Substitutions in a minibinder against a Chitinivorax acetyltransferase

The target is a GNAT superfamily N-acetyltransferase from Chitinivorax, possibly one domain of it: MYHIESLRPDHTALAADFYRQIGYRHMLTGDERLIGAWSDNRLVGCVRLCQEQGESVLRGMQILPAYQRQGLGTRLLLALTQAVGDQPCYCVPYHHLHGFYHQAGFRVLPLDQAPGFLSERVLRYRHDGLPVDLMARLPSYTD

The starting design is a 63-residue minibinder with three helices: MKYDPKDPEDRRLKRVVLRLVLRKMRNPDDEKIIRLLLKKFFDFVDGKGSKEDVWDFIDFILD

The site mixes charged and nonpolar surfaces. Binder helix 1 lies near target R20, G23 and P65, and helix 2 near target Y94, H96 and G129. Helix 3 and the binder's C-terminus meet target loop residues G23 to R25, along with R59, Y125, D128 and L130. All structures and outcomes here come from computational prediction, and none is measured.

Problem. Binder E52, in helix 3, forms a salt bridge with target R25. What does shortening it with E52D do?

Solution. The variant ranks lower and is discarded. It cannot be placed reliably on the target, so the cause is uncertain; aspartate may reach R25 poorly in this starting design.

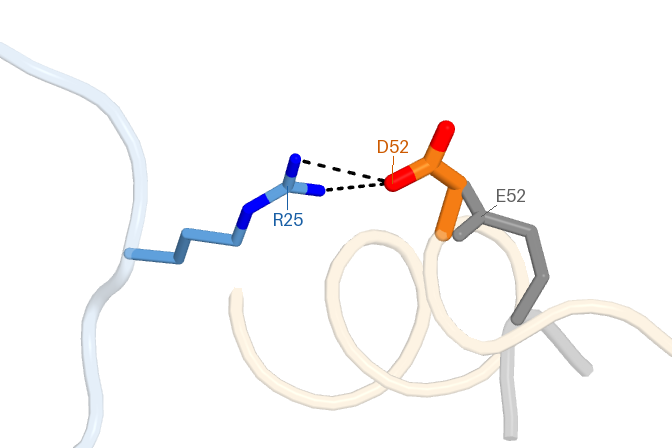
E52D beside target R25, with the old side chain gray, the new one orange and the target blue. In every panel, a dashed line is a polar contact in that particular model; the text follows the consensus of the predictions, so the two can differ.

Problem. Binder L62 ends helix 3 against target I22, G23 and Y24. Terminal D63 pairs with target R59 and hydrogen-bonds to Y125. How does L62Y/D63E fare?

Solution. The modelled interface deteriorates, leaving no dependable binding geometry, and the pair is dropped. Tyrosine may crowd the leucine's site, but this variant cannot separate the substitutions.

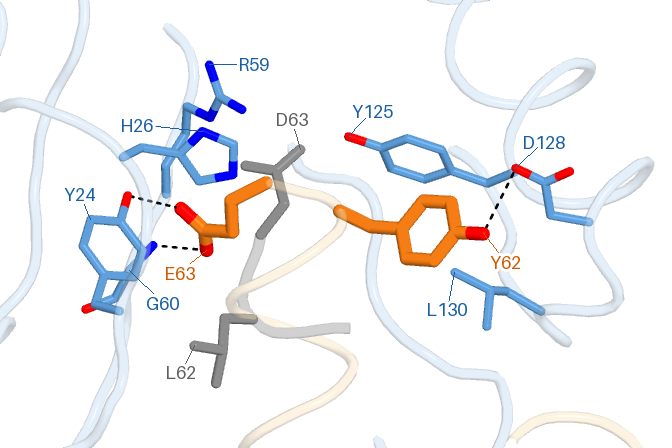
L62Y/D63E among target Y24, H26, R59 and Y125.

Problem. Binder R12, in helix 1, hydrogen-bonds to the backbone of target R20 despite their like charges. Binder D30, in helix 2, grazes target H96. What follows from R12E/D30N?

Solution. The pair is predicted to diminish binding and is not kept. Removing a repulsion sounds favorable, but no trustworthy complex emerges to explain the result.

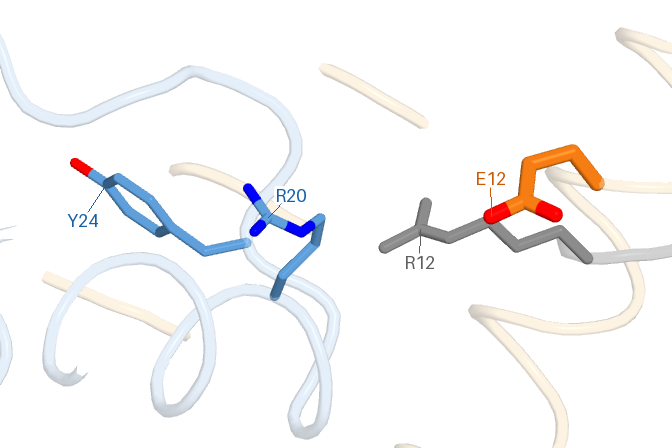
R12E near target R20 and Y24.

Problem. Binder W55, in helix 3, rests against target R25. What happens with W55R?

Solution. This variant ranks lower, with its placement unresolved, so tryptophan stays. An aromatic ring suits a neighboring arginine, whereas another positive charge probably repels it.

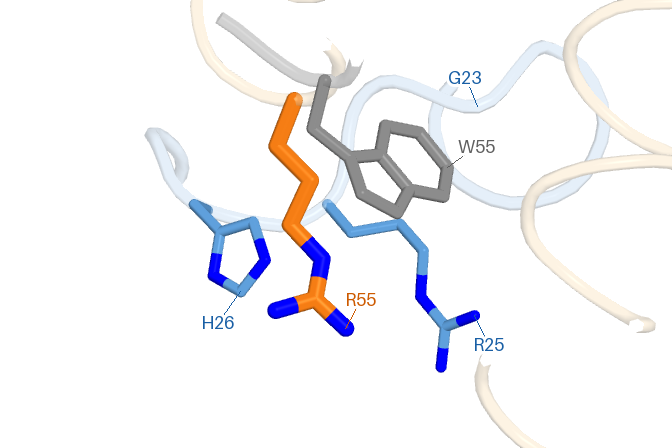
W55R with target G23, R25 and H26.

Problem. Binder L62 touches target I22, G23 and Y24, and its backbone hydrogen-bonds to Y24. What is the effect of L62E?

Solution. Predicted binding diminishes, no reliable arrangement is found, and the starting design stands. Partly burying a charge is probably costly here, and a preference for a moderately sized nonpolar residue would also fit the tyrosine variant.

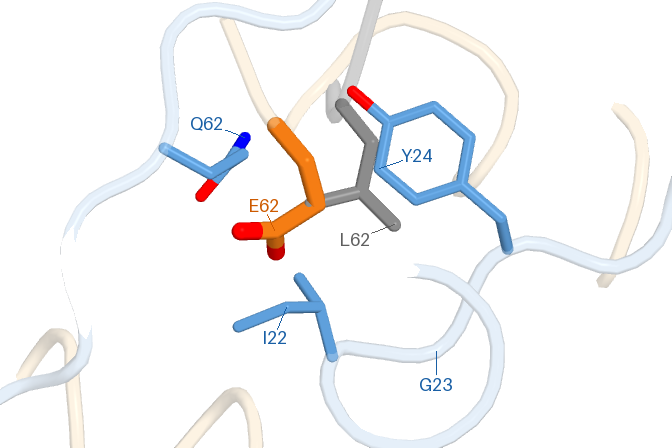
L62E laid onto the earlier design's pose, with target I22, G23, Y24 and Q62.

Problem. Binder F60, in helix 3, lies against target Y125 and D128. How does F60K compare?

Solution. The modelled interface improves greatly, and F60K is carried forward. Lysine keeps the Y125 contact and forms a salt bridge with D128, despite positive target R124 nearby. Its hydrocarbon stem probably replaces some of the ring's packing while its tip complements the acid. Elsewhere, binder W55 gains contact with target G23 and binder D59 engages target R25 more closely, while binder L62 loses its backbone bond.

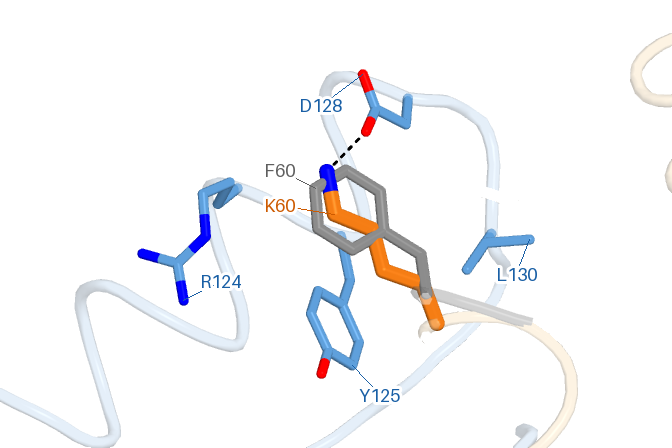
F60K among target R124, Y125, D128 and L130.

Problem. In the best design so far, binder E52 still pairs with target R25. What does neutralizing it with E52Q do?

Solution. The ranking is essentially unchanged, and E52 stays. Glutamine makes no lasting contact, and binder D59 and D63 shift around target Y24 to H26. The salt bridge seems dispensable in this design, perhaps because other binder acids lie near R25.

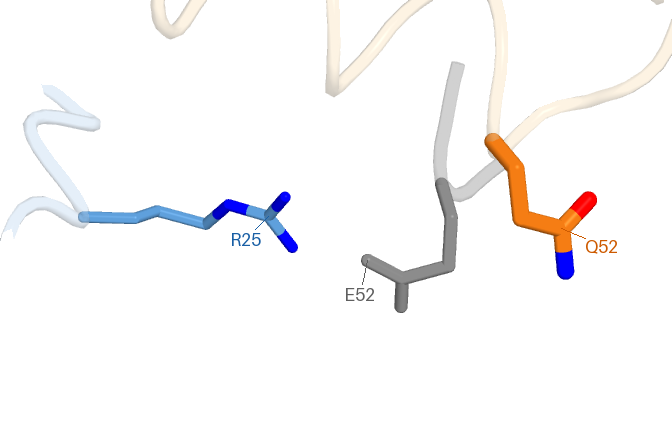
E52Q beside target R25.

Problem. Binder D29, in helix 2, only brushes target H96. How does D29L fare?

Solution. It ranks lower and is set aside. Leucine finds no stable partner on the target, and the contacts do not explain the decline.

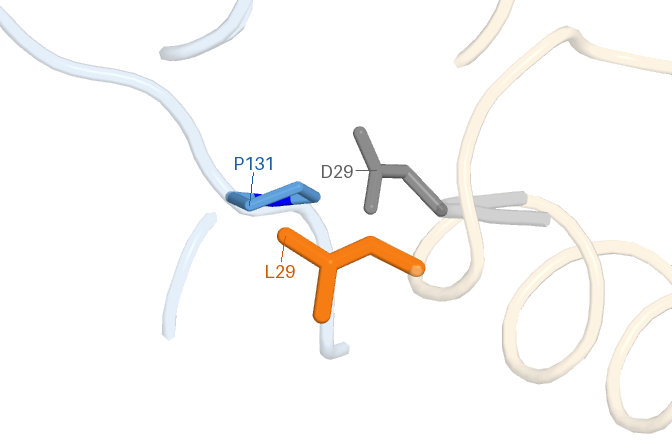
D29L near target P131, with the old binder laid onto the new pose.

Problem. In helix 3, binder I58 grazes target G23, while D59 hydrogen-bonds to the backbone of target R25 and H26. What comes of I58V/D59N?

Solution. Predicted binding holds about level, and neither substitution is kept. Valine still grazes G23, and asparagine still hydrogen-bonds with R25 and H26, which suggests these contacts do not require a charge.

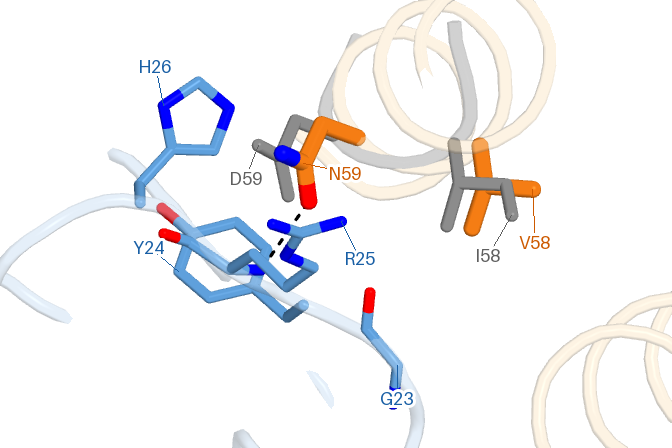
I58V/D59N along target G23, Y24, R25 and H26.

Problem. Binder D63 pairs with target R59 and hydrogen-bonds with target Y24, Y125 and G60. What does D63E do alone?

Solution. It is predicted to boost binding and joins F60K in the best design so far. Glutamate keeps the R59 and Y125 interactions and adds a salt bridge to target R121. Its longer reach apparently outweighs losing the G60 bond and some loop contacts made by binder W55 and D59. This points toward L62Y as the earlier pair's liability, though that variant lacked K60.

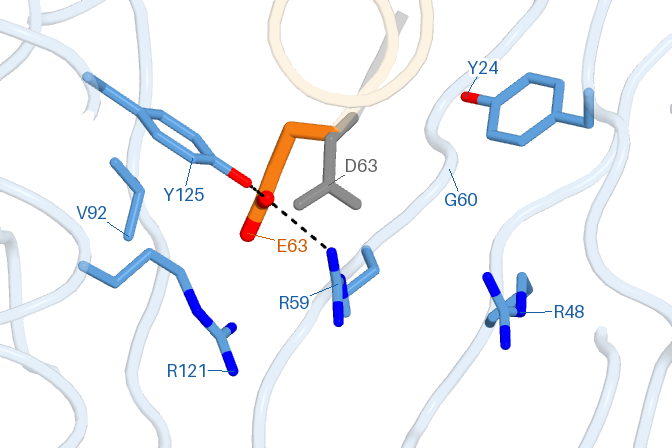
D63E among target Y24, R59, G60, R121 and Y125.

Problem. Binder I33, in helix 2, nestles against target Y94, L130 and P131, and binder E63 bridges target R59 and R121. What about I33V/E63D?

Solution. The modelled interface deteriorates, so both are dropped. Valine touches only L130, and aspartate recovers its earlier contacts but loses R121. Both shortenings may contribute, although the reversal at 63 could suffice.

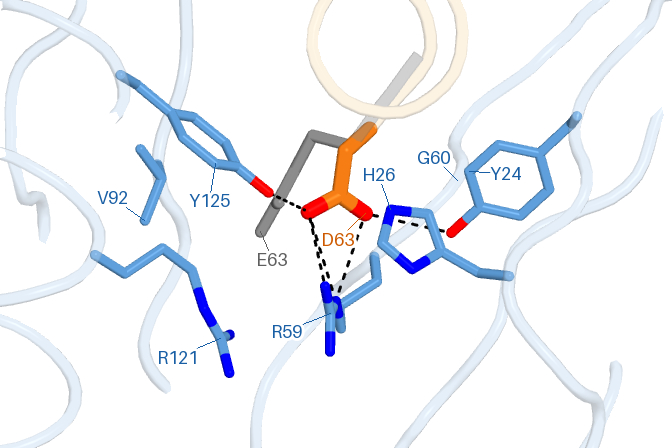
E63D among target Y24, H26, R59, R121 and Y125.

Problem. Binder W55 still leans on target R25. How does an acid, W55E, perform there?

Solution. The variant ranks lower and is discarded, even though glutamate touches R25 and forms a salt bridge with it. The broad ring probably offers more than another ion pair does.

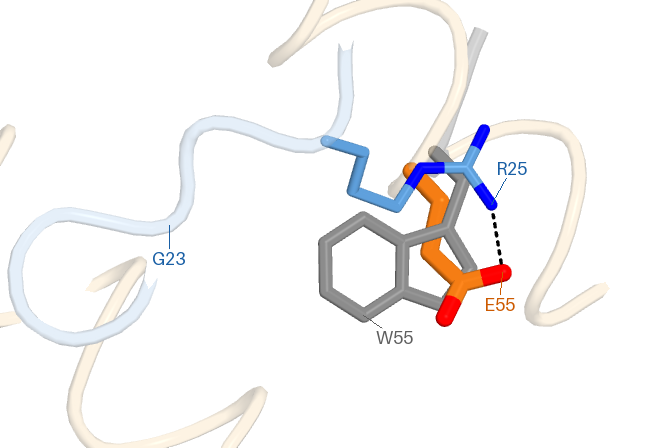
W55E beside target G23 and R25.

Problem. What if binder W55, against target R25, becomes neutral and polar through W55Q?

Solution. Predicted binding diminishes sharply, and W55 stays. Glutamine touches R25 and hydrogen-bonds to the backbone of target G23. Other backbone bonds appear, but binder D56 loses its salt bridge with R25, and binder D29 and L36 lose contact with target H96 and G129. The tryptophan may help seat the whole binder.

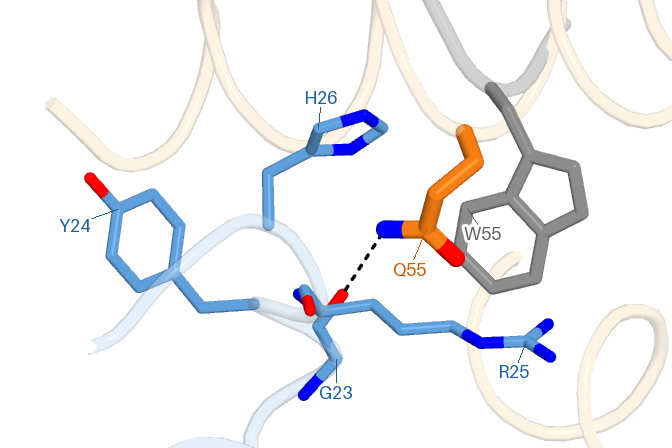
W55Q along target G23, Y24, R25 and H26.

Problem. Binder R12 has no persistent target contact in the best design so far. What does R12I change?

Solution. The variant ranks about the same and is not adopted. Isoleucine makes no lasting contact either, so this position seems to contribute little here.

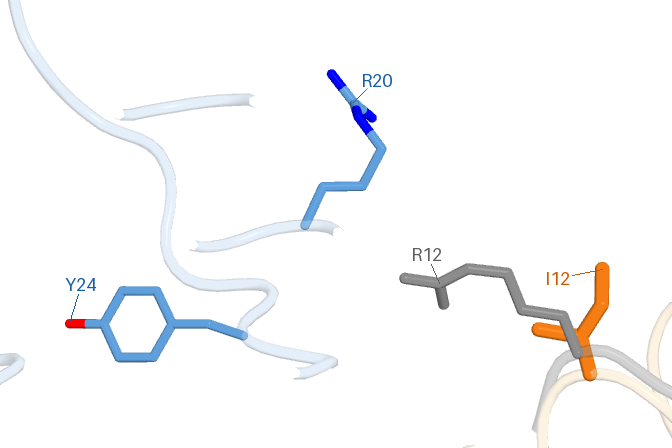
R12I near target R20 and Y24.

Problem. Binder K32, in helix 2, lightly touches target G129. What is the effect of K32Q?

Solution. The modelled interface is about as good as before, and K32 stays. Glutamine loses the light contact, which was probably worth little.

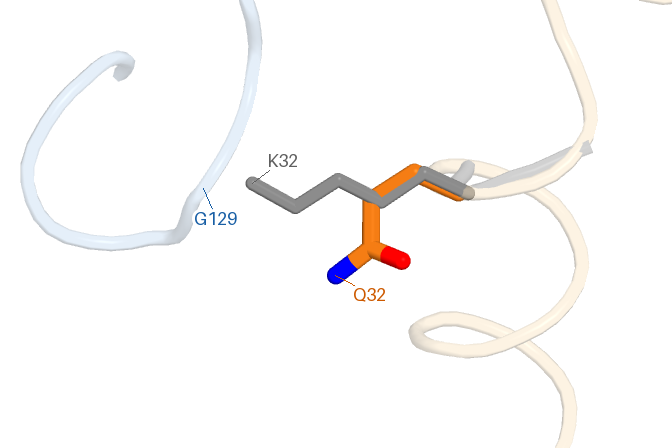
K32Q near target G129.

Problem. In helix 2, binder D30 skims target H96, and binder K40 has no regular partner on the target. How does D30Y/K40R fare?

Solution. The variant ranks higher, and both substitutions are kept. Tyrosine lies against target Y94 and H96 and hydrogen-bonds to H96, while arginine forms a salt bridge with target D128. Binder R19 also gains a hydrogen bond to the backbone of target Q21. The larger side chains plausibly span gaps the old ones left, but neither can be credited alone.

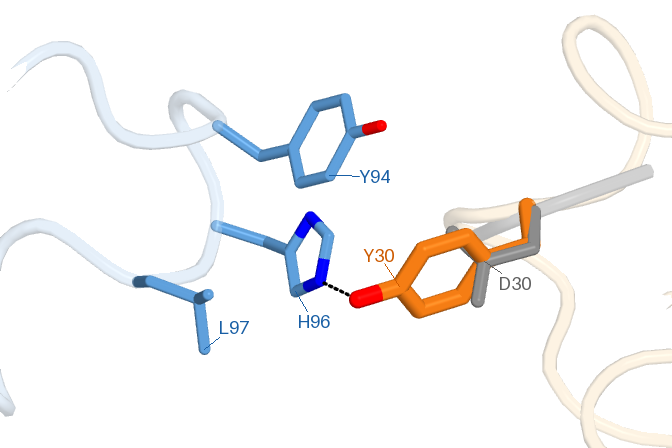
D30Y with target Y94, H96 and L97.

The best design overall carries D30Y/K40R/F60K/D63E and ranks far higher than the start, with a confidently predicted interface: MKYDPKDPEDRRLKRVVLRLVLRKMRNPDYEKIIRLLLKRFFDFVDGKGSKEDVWDFIDKILE

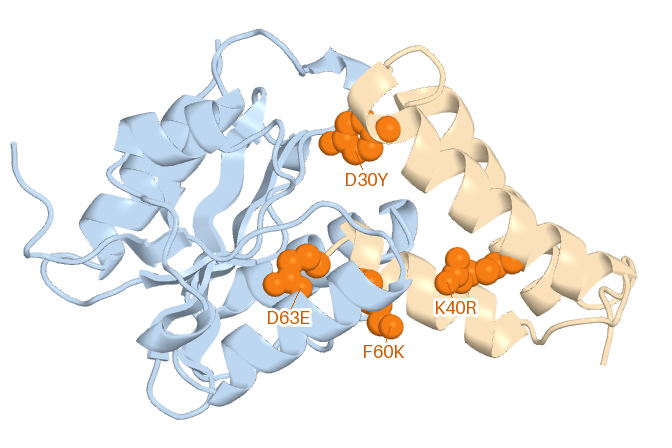
The final complex, with the target pale blue, the binder pale orange and side chains that differ from the start as orange spheres.

The predictions favor a binder that matches this target's charges patch by patch, chiefly through helix 3 and the C-terminus. The clearest preferences are lysine at binder position 60, lying along target Y125 to reach D128, and glutamate at 63, long enough to join target R59 and R121. Target R25 is best served by tryptophan at binder position 55, with binder D56 and D59 nearby. Leucine at 62 suits target I22 and Y24.

On helix 2, the predictions favor tyrosine at 30, against target Y94 and H96, together with arginine at 40, facing target D128. Isoleucine at 33 covers target Y94, L130 and P131. The evidence for these positions comes only from paired substitutions.

The predictions argue against charged or small polar replacements for binder W55, an acid or probably tyrosine at 62, and leucine at 29. E52D and R12E/D30N are disfavored in the starting design, whereas E52Q, R12I, K32Q and I58V/D59N make little difference in later ones. A new salt bridge is not enough in itself: it appears to help where the side chain also preserves the packing its site needs.